# Reading a nanobody interface on DhaL, substitution by substitution

The surface this nanobody covers on DhaL, the ADP-binding subunit of bacterial dihydroxyacetone kinase, is made of two helical stretches and a neighbouring loop. It mixes charged and polar side chains with nonpolar patches and exposed backbone.

Target sequence: MITKSHLIEWLRACDAIYTENKTYLTQLDTAIGDADHGNNMHRGFRKVGEQLDSLADKDIGALLKAVAMTLISTVGGASGPLYGTFFLQAAGKASGLNELNAAQMADVLEAGIGGIKMRGKASAGDKTMLDAFIPALEAFRTTPDDLQTALNNAADAAEKGAEDTIPLIARKGRASYLGERSRGHKDPGATSAAMMLRELAKAAEGDA

Starting nanobody: EVQLVESGGGLVQAGGSLRLSCVASGITLSGLEMAWYRQPPGNERDWVATIARLGTYYADSVKGRFTVSRDNAKNTLYLQMNSLEPEDTATYYCWDVYSMIWGQGTLVTVSS

Modelled complex:
């Protein structure tokens, strides 16, 4: 089971990891984008981190909805609306719950990813965060009875999916203006998505 | 200060091989995403190859002929170039996303 406490620790870890990697994610974004992705993720998740104590009594759906609203209001660029939509759609699948089993976690992820697909009008192969999230959901579902293995498989697949963006030409966002010059390094959104899923797998691990 | 120094270029006949080196100082290459780019005469820089934590990635034009690797003990990035063609003539640069630093480049000339 993934508990509300695991998810709160996950969100604290996201604040920490985007603080540590602010410069790296911004430099990836400099190569193919607006040079602001790392700053945006840091700002948004720092604000989420500041609110977590006041959210401790809420169910998982309410927690994820509060995260969504914070990201929408504080993160600039395309990343704010896309990650905000991810959390908002995920929240709809966790309303009234204080823990998630593997099937419920898969539904939460699928809803969040579906929201990004609709809002961004993007697919796998377009050099976006979906190149991490889509393989992650597929890998998560390969071990439906072992939640920790499913989370680790999802994180591994997300990290490989982010690396697999290296040879891609960007087909969405500001990077698509670059054509062939968008090849050669990871997509910043796919990279931040892979970091998020790795931290989820780590946060869920220690409840033994 | 971060420095990247490329070497190993030169004149080679078509069908030949060369190995380029990029020695880094001021950063540790282990685990970092590093790339090779090339600039043909009169053209823009083109991506050639990237070595990342989980794998190696190549432009279509060099796939199967070029291999990127690194030696963490020597803090050195390599590009092994086989079956060279005149179209591979360019100045070759290594590049590091963390520092955003280019080296000075090493010239490869492939004669027919």
């Amino acid at each position: 089971m993934i508990t509300k406490s695991h998810l709160i620790e996950w969100l604290r870890a996201c604040d920490a990891i985007y603080t540590e990697n602010k410069t790296y994610l911004t430099q990836l974004d400099t190569a193919i984008g607006d040079a602001d992705h790392g700053n945006n993720m840091h700002r948004g998740f720092r604000k989420v981190g500041e609110q977590l104590d006041s959210l401790a009594d809420k169910d998982i759906g309410a927690l994820l909805k509060a995260v969504a609203m914070t990201l929408i209001s504080t993160v600039g660029g395309a990343s704010g609306p896309l990650y905000g939509t991810f959390f908002l759609q995920a929240a709809g699948k966790a309303s009234g719950l204080n823990e998630l089993n593997a099937a419920q976690m898969a539904d939460v992820l699928e809803a969040g990813i579906g929201g990004i697909k609709m809002r961004g009008k993007a697919s796998a192969g377009d050099k976006t965060m979906l190149d991490a999230f889509i393989p992650a959901l597929e890998a998560f579902r390969t071990t439906p009875d072992d939640l920790q293995t499913a989370l680790n498989n999802a994180a591994d697949a997300a990290e490989k999916g982010a690396e697999d963006t290296i040879p891609l030409i960007a087909r969405k966002g500001r990077a698509s203006y670059l054509g062939e010059r968008s090849r050669g390094h990871k997509d910043p959104g796919a990279t931040s998505a892979a970091m998020m899923l790795r931290e989820l797998a780590k946060a869920a691990e220690g409840d033994a | 200060e971060v420095q990247l120094v490329e070497s190993g270029g030169g004149l080679v006949q078509a069908g030949g091989s060369l190995r380029l080196s990029c020695v880094a100082s001021g950063i540790t290459l282990s685990g970092l995403e590093m790339a090779w780019y090339r600039q043909p005469p009169g053209n823009e820089r083109d991506w050639v190859a990237t070595i990342a934590r989980l794998g190696t990635y190549y432009a279509d034009s060099v796939k199967g002929r070029f291999t990127v690797s690194r030696d963490n003990a020597k803090n050195t990035l390599y590009l092994q170039m086989n079956s060279l063609e005149p179209e591979d003539t360019a100045t070759y640069y290594c590049w590091d996303v963390y520092s955003m630093i280019w080296g000075q480049g090493t010239l490869v000339t492939v004669s027919s």

Residues are numbered sequentially along each chain, not by an antibody convention. Initially, the binder's CDR3 lies against the target helix bearing Tyr24, Gln27 and Leu28. CDR2 covers the target's Glu159 to Pro167, while CDR1 and the framework reach its loop from Arg183 to Lys186.

All structures and outcomes here are computed predictions, not measurements.

## Round 1: V97F

With V97F in place, the binder is predicted to underperform the starting design. Val97, in CDR3, rests against the target's Leu28, whereas phenylalanine meets His185 instead. The larger ring probably does not fit where the compact valine sits. Valine stays.

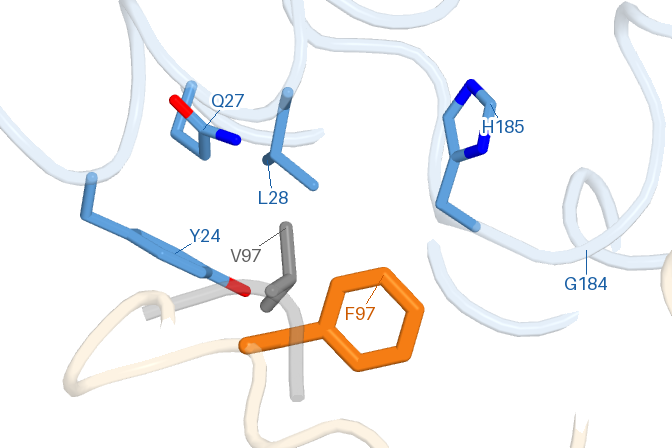
V97F near the target's Tyr24, Gln27, Leu28 and His185, with the old side chain gray, the new one orange and target residues blue. The close-ups each come from a single predicted structure, whose polar contacts are dashed; the discussion ignores those that don't recur across predictions.

## Round 2: M34T and M100Q

Upon substituting M34T and M100Q, the complex is predicted to form more readily. Position 34, in CDR1, has no lasting target contact with either side chain. In CDR3, Gln100 keeps methionine's packing against the target's Gln27 and Thr30 and adds a hydrogen bond to the Gln27 backbone.

An amide of similar length plausibly suits this polar spot, although the two substitutions' contributions cannot be separated. Both are carried forward.

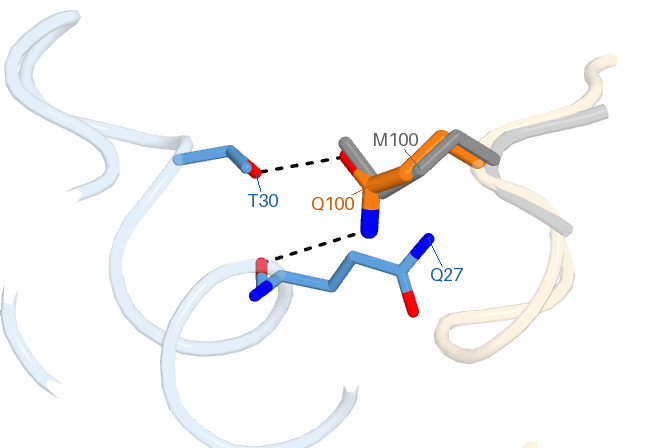
M100Q beside the target's Gln27 and Thr30.

## Round 3: G55H and Y57Q

G55H and Y57Q modify CDR2, and predicted affinity falls sharply. Gly55 hydrogen-bonds through its backbone to the target's Glu163. Tyr57 also bonds to Glu163 and lies against it, Ile166 and Pro167. The variant has no reliable placement, so its contacts are unknown. Crowding at 55 or loss of the ring at 57 could be responsible, and neither substitution is kept.

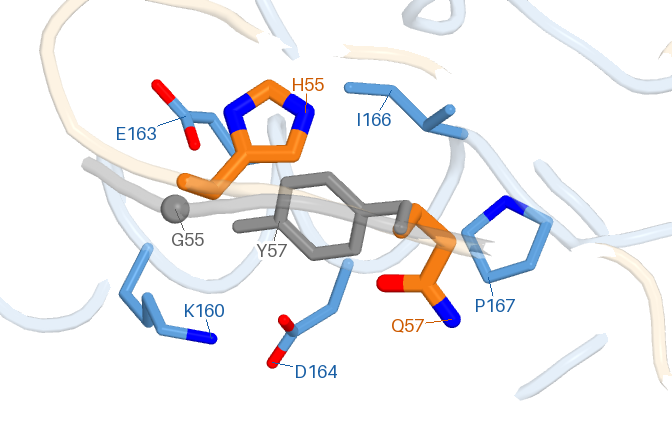
G55H and Y57Q laid onto the earlier pose, near the target's Glu163, Ile166 and Pro167.

## Round 4: Y98H

Y98H is predicted to be strongly affinity-lowering. Tyr98, in CDR3, leans on the target's Tyr24 and bonds through its backbone to Gln27. With histidine, the binder is modelled in a different pose, where His98 hydrogen-bonds to the target's Asp156 and Arg198. The smaller, more polar ring may be a poorer partner for Tyr24, and the new bonds belong to a less favorable complex. Tyrosine stays.

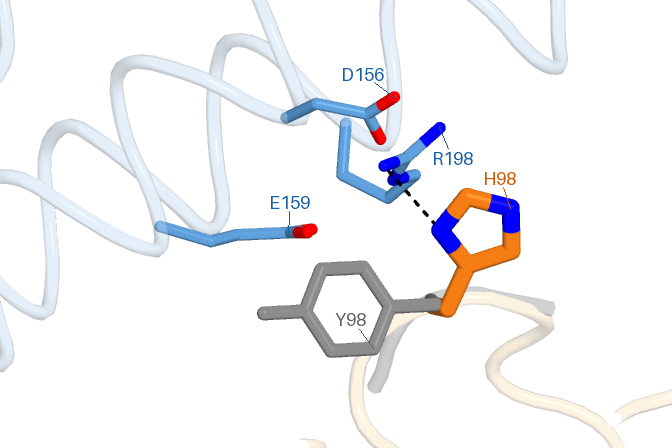
Y98H near the target's Asp156, Glu159 and Arg198, with the old binder laid onto the new pose.

## Round 5: Y98M

For Y98M, the prediction is an improvement over the best design so far. Met98 preserves both the packing on the target's Tyr24 and the backbone bond to Gln27, so the contacts alone do not explain the gain. A flexible, nonpolar chain may settle against Tyr24 better than either tyrosine or histidine. Met98 is carried forward.

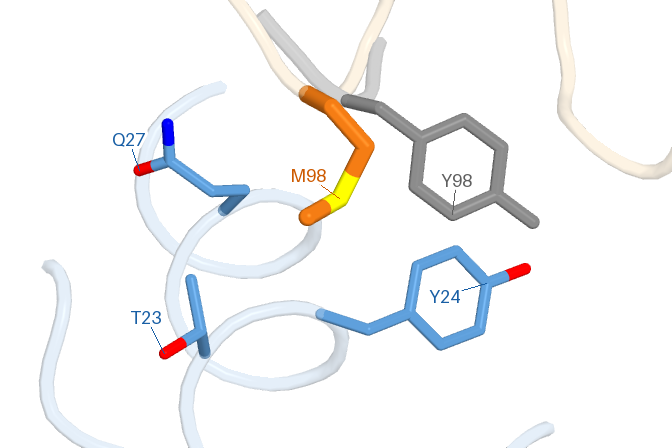
Y98M beside the target's Thr23, Tyr24 and Gln27.

## Round 6: G55Q and Y57F

G55Q with Y57F sends predicted affinity far down. In the best design so far, Tyr57 hydrogen-bonds to the target's Lys160 as well as Glu163. Phenylalanine keeps the ring but lacks the hydroxyl, while glutamine adds bulk where Gly55 approaches Glu163. No dependable pose emerges to show which matters more. Both are dropped.

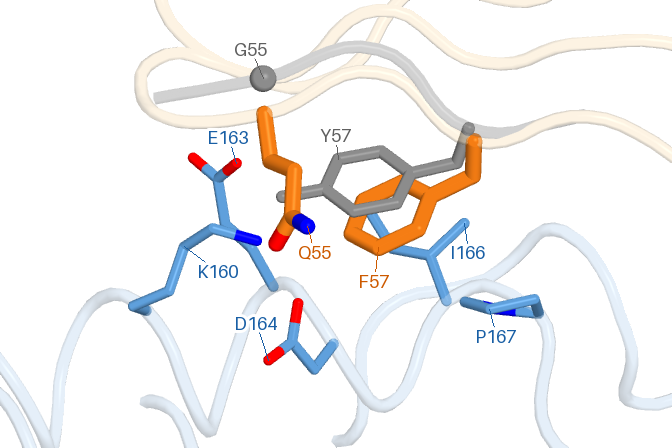
G55Q and Y57F laid onto the earlier pose, near the target's Lys160, Glu163 and Ile166.

## Round 7: L32S and E33V

With L32S and E33V in CDR1, the binder is expected to fall far short of the best design so far. Leu32 touches the target's Tyr24, and Glu33 hydrogen-bonds to Tyr24 and forms a salt bridge with Lys186. Serine offers less nonpolar surface and valine has no charge, so either could explain why the variant cannot be placed with confidence. Neither is kept.

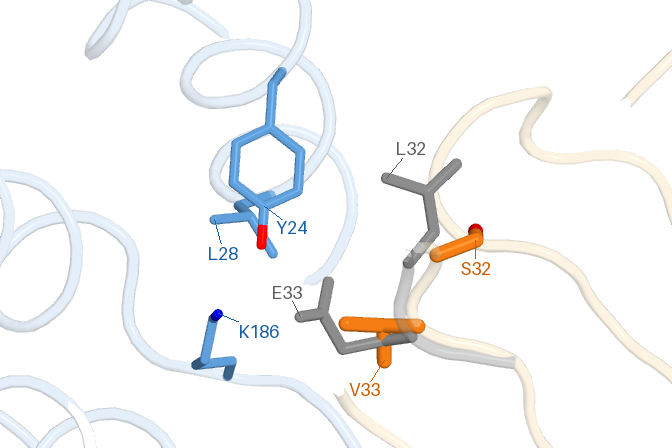
L32S and E33V laid onto the earlier pose, near the target's Tyr24, Leu28 and Lys186.

## Round 8: V97D

After V97D, the modelled complex forms less readily. Where valine sits against the target's Leu28, aspartate only grazes Gln27 and Leu28. Two hydrogen bonds also disappear: binder Thr50 to the Gly184 backbone, and the binder's Met98 backbone to Gln27. Together with V97F, this suggests a site that needs a side chain both small and nonpolar. Valine remains.

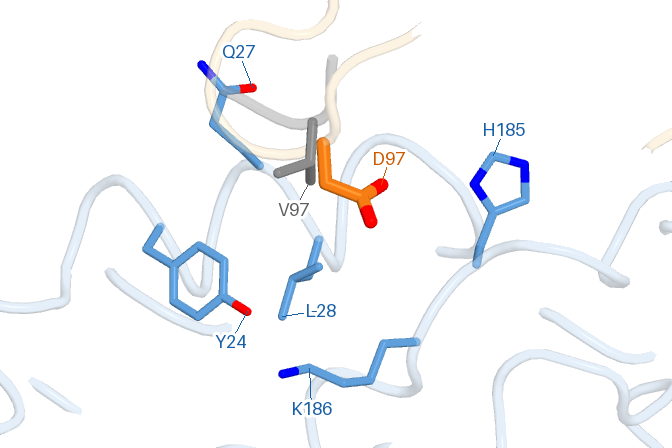
V97D near the target's Gln27, Leu28 and His185.

## Round 9: Y57G and W95L

Y57G and W95L alter the binder, and its computed affinity drops steeply. Glycine removes the side chain that covers the target's Ile166 and Pro167, and leucine replaces the broad CDR3 ring lying against His185. Losing two aromatic surfaces may explain the absence of a credible pose, but their shares are unknown. Both are discarded.

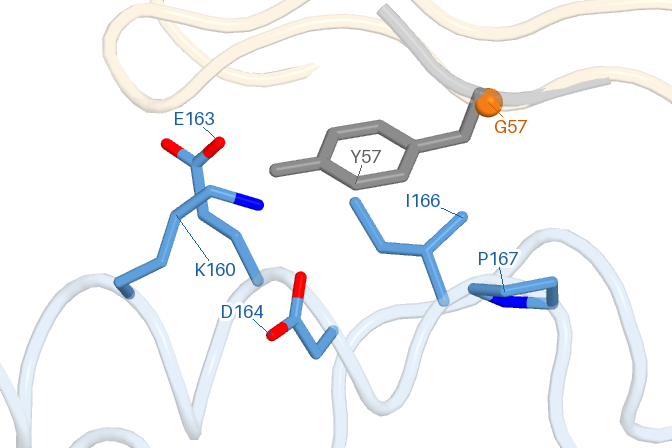
Y57G laid onto the earlier pose, near the target's Glu163, Ile166 and Pro167.

## Round 10: L32Y

L32Y is modelled as affinity-enhancing. Like leucine, Tyr32 contacts the target's Tyr24, but its ring presumably offers a broader surface. Elsewhere, the binder's Trp95 gains contact with Ala31, while its Tyr57 loses the bond to Lys160. A design can therefore improve while giving up a hydrogen bond. Tyr32 is carried forward.

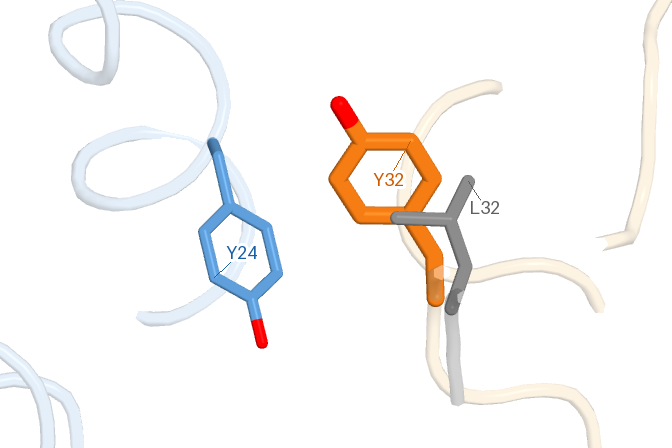
L32Y beside the target's Tyr24.

## Round 11: T50V

For T50V, the prediction is a decline from the best design so far. Thr50, in CDR2, touches the target's Ile166 and hydrogen-bonds to the Gly184 backbone. Valine has nearly the same shape and contacts both residues, but cannot make the bond. That points to the hydroxyl as the useful feature, and threonine stays.

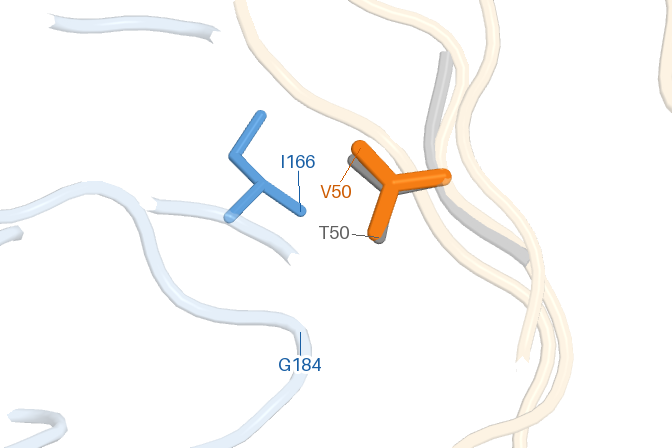
T50V beside the target's Ile166 and Gly184.

## Round 12: E33W and A52R

E33W with A52R puts predicted affinity well down. Tryptophan relieves possible repulsion between the binder's Glu33 and the target's Glu163, but forfeits the Lys186 salt bridge. Arginine could in principle pair with Glu163, yet is much larger than Ala52, the CDR2 residue already against it. With no trustworthy pose, lost charge pairing and crowding are both only possibilities. Neither substitution is kept.

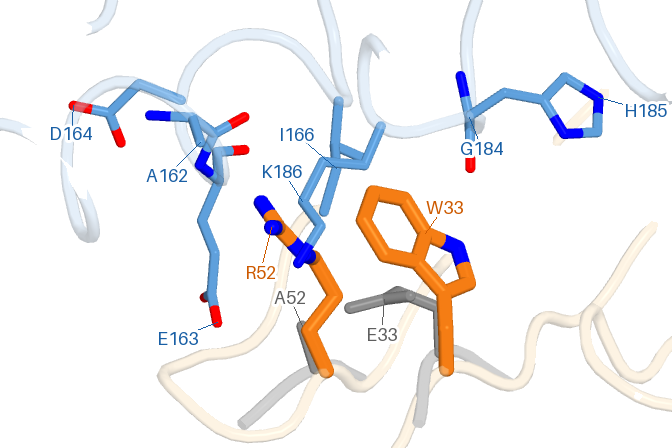
E33W and A52R laid onto the earlier pose, near the target's Glu163, His185 and Lys186.

## Round 13: R53F and Y57D

With R53F and Y57D in place, the binder is predicted to trail the best design so far by a wide margin. Phenylalanine cannot reproduce the salt bridge from Arg53, in CDR2, to the target's Glu159. Aspartate at 57 would put a negative charge near Glu163. Both plausibly suit this acidic helix poorly, though the model settles on no clear pose. Both are dropped.

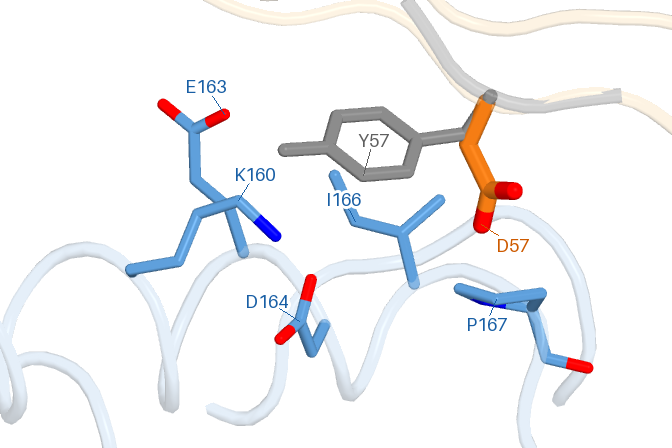
Y57D laid onto the earlier pose, near the target's Glu163, Asp164 and Ile166.

## Round 14: Y57R and V97Y

Upon substituting Y57R and V97Y, the complex is expected to form far less readily, and its geometry is uncertain. Arginine complements the target's Glu163 in charge but may not cover Ile166 and Pro167 as tyrosine does. Val97, now touching both Gln27 and Leu28, gives way to a large ring, as in V97F. Either could be at fault, and neither is kept.

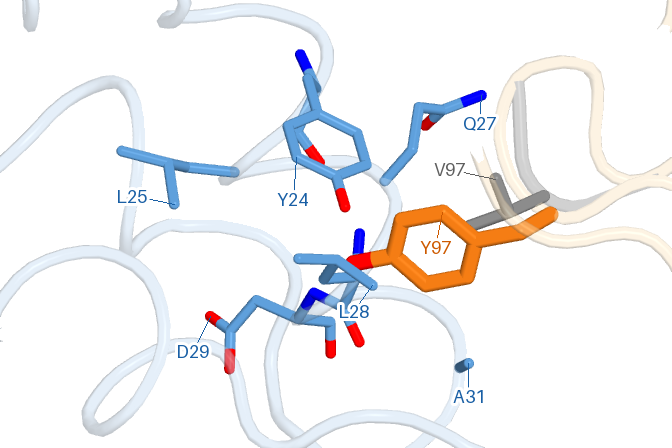
V97Y laid onto the earlier pose, near the target's Tyr24, Gln27 and Leu28.

## Round 15: L54A

L54A trims a CDR2 side chain, and predicted affinity falls. Leu54 lies across the target's Glu159, Lys160 and Glu163, whereas alanine keeps only the backbone bond to Glu163. The binder's Arg53 also loses its salt bridge to Glu159. Leucine probably covers the nonpolar stems of these charged residues and helps position its neighbour, and it is retained.

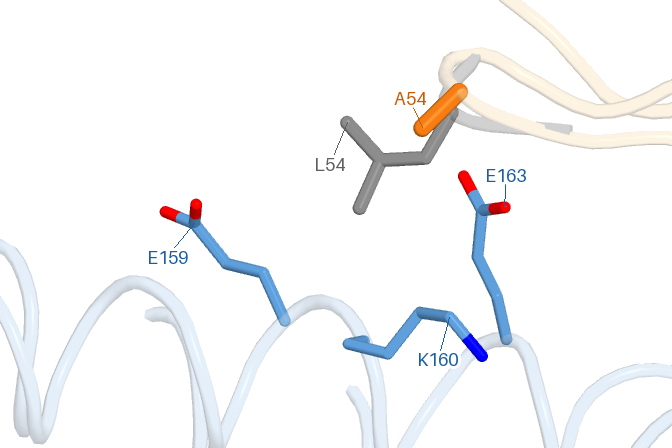
L54A beside the target's Glu159, Lys160 and Glu163.

## Round 16: Y32F

Y32F is predicted to be roughly affinity-preserving. Phenylalanine rests against the target's Tyr24 as tyrosine does, suggesting that the gain over leucine comes from the ring and not the hydroxyl. With no clear advantage to switching, Tyr32 stays.

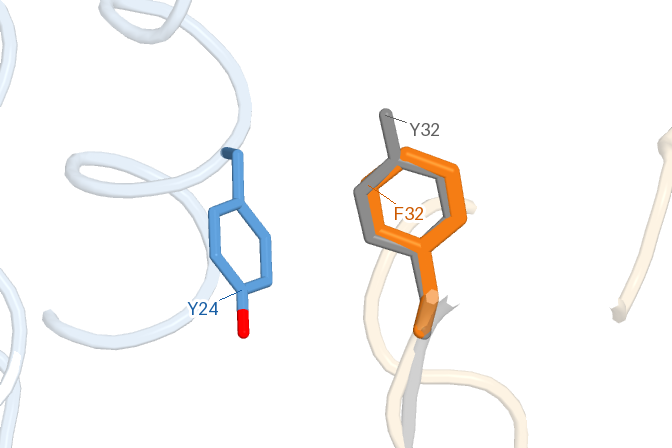
Y32F beside the target's Tyr24.

## Round 17: Y57L and M98I

For Y57L with M98I, the prediction is a large decline. Leucine cannot make Tyr57's side-chain bond to the target's Glu163, and branched isoleucine may fit against Tyr24 less easily than Met98. No convincing pose is available to test either idea. Both are discarded.

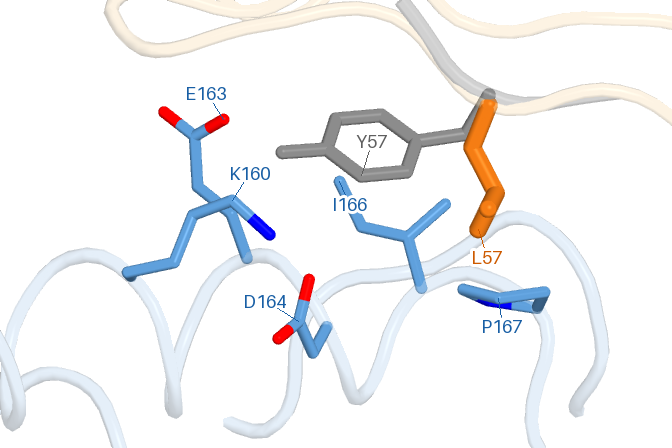
Y57L laid onto the earlier pose, near the target's Glu163, Ile166 and Pro167.

## The resulting design

The best design overall comes from round 10 and carries L32Y, M34T, Y98M and M100Q. It is predicted to bind far better than the starting design, with a confidently modelled interface.

Final nanobody: EVQLVESGGGLVQAGGSLRLSCVASGITLSGYETAWYRQPPGNERDWVATIARLGTYYADSVKGRFTVSRDNAKNTLYLQMNSLEPEDTATYYCWDVMSQIWGQGTLVTVSS

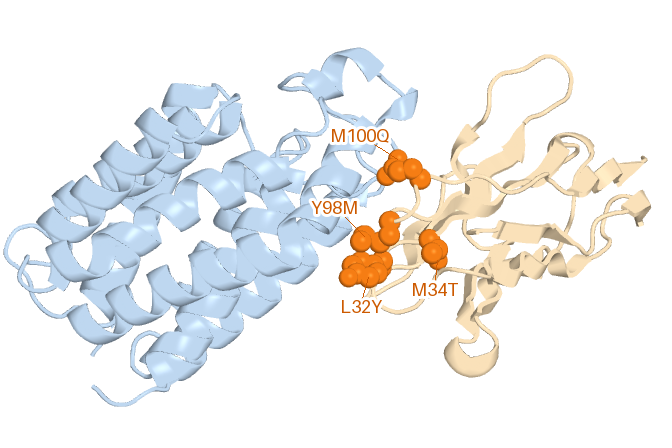
The whole final complex, with the target pale blue, the binder pale orange and side chains that differ from the start as orange spheres.

## What this target wants from a binder

Along the target's Tyr24 helix, the predictions favor an aromatic ring at binder position 32, a small nonpolar valine at 97 and methionine at 98. Glutamine at 100 suits the Gln27 backbone, though it is tested only alongside M34T.

Around the target's Glu163, they favor keeping CDR2 intact: Thr50 for its hydroxyl, Leu54 for its packing, Arg53 opposite Glu159, and small residues at 52 and 55. Tyr57 both bonds and packs, and every variant replacing it fares far worse, but always with a second substitution. The evidence for positions 52, 53 and 55 is likewise from pairs.

At the target's Arg183 to Lys186 loop, the modelled interface rests on the binder's Glu33 pairing with Lys186, Tyr37 and Trp95 meeting His185, and Trp47 spanning the loop and Ile166.

The predictions argue against bulk or negative charge at 97, histidine at 98, shortening Leu54 and removing the hydroxyl at 50. They favor refining the fit along the Tyr24 helix while preserving the contacts around Glu163 and Lys186.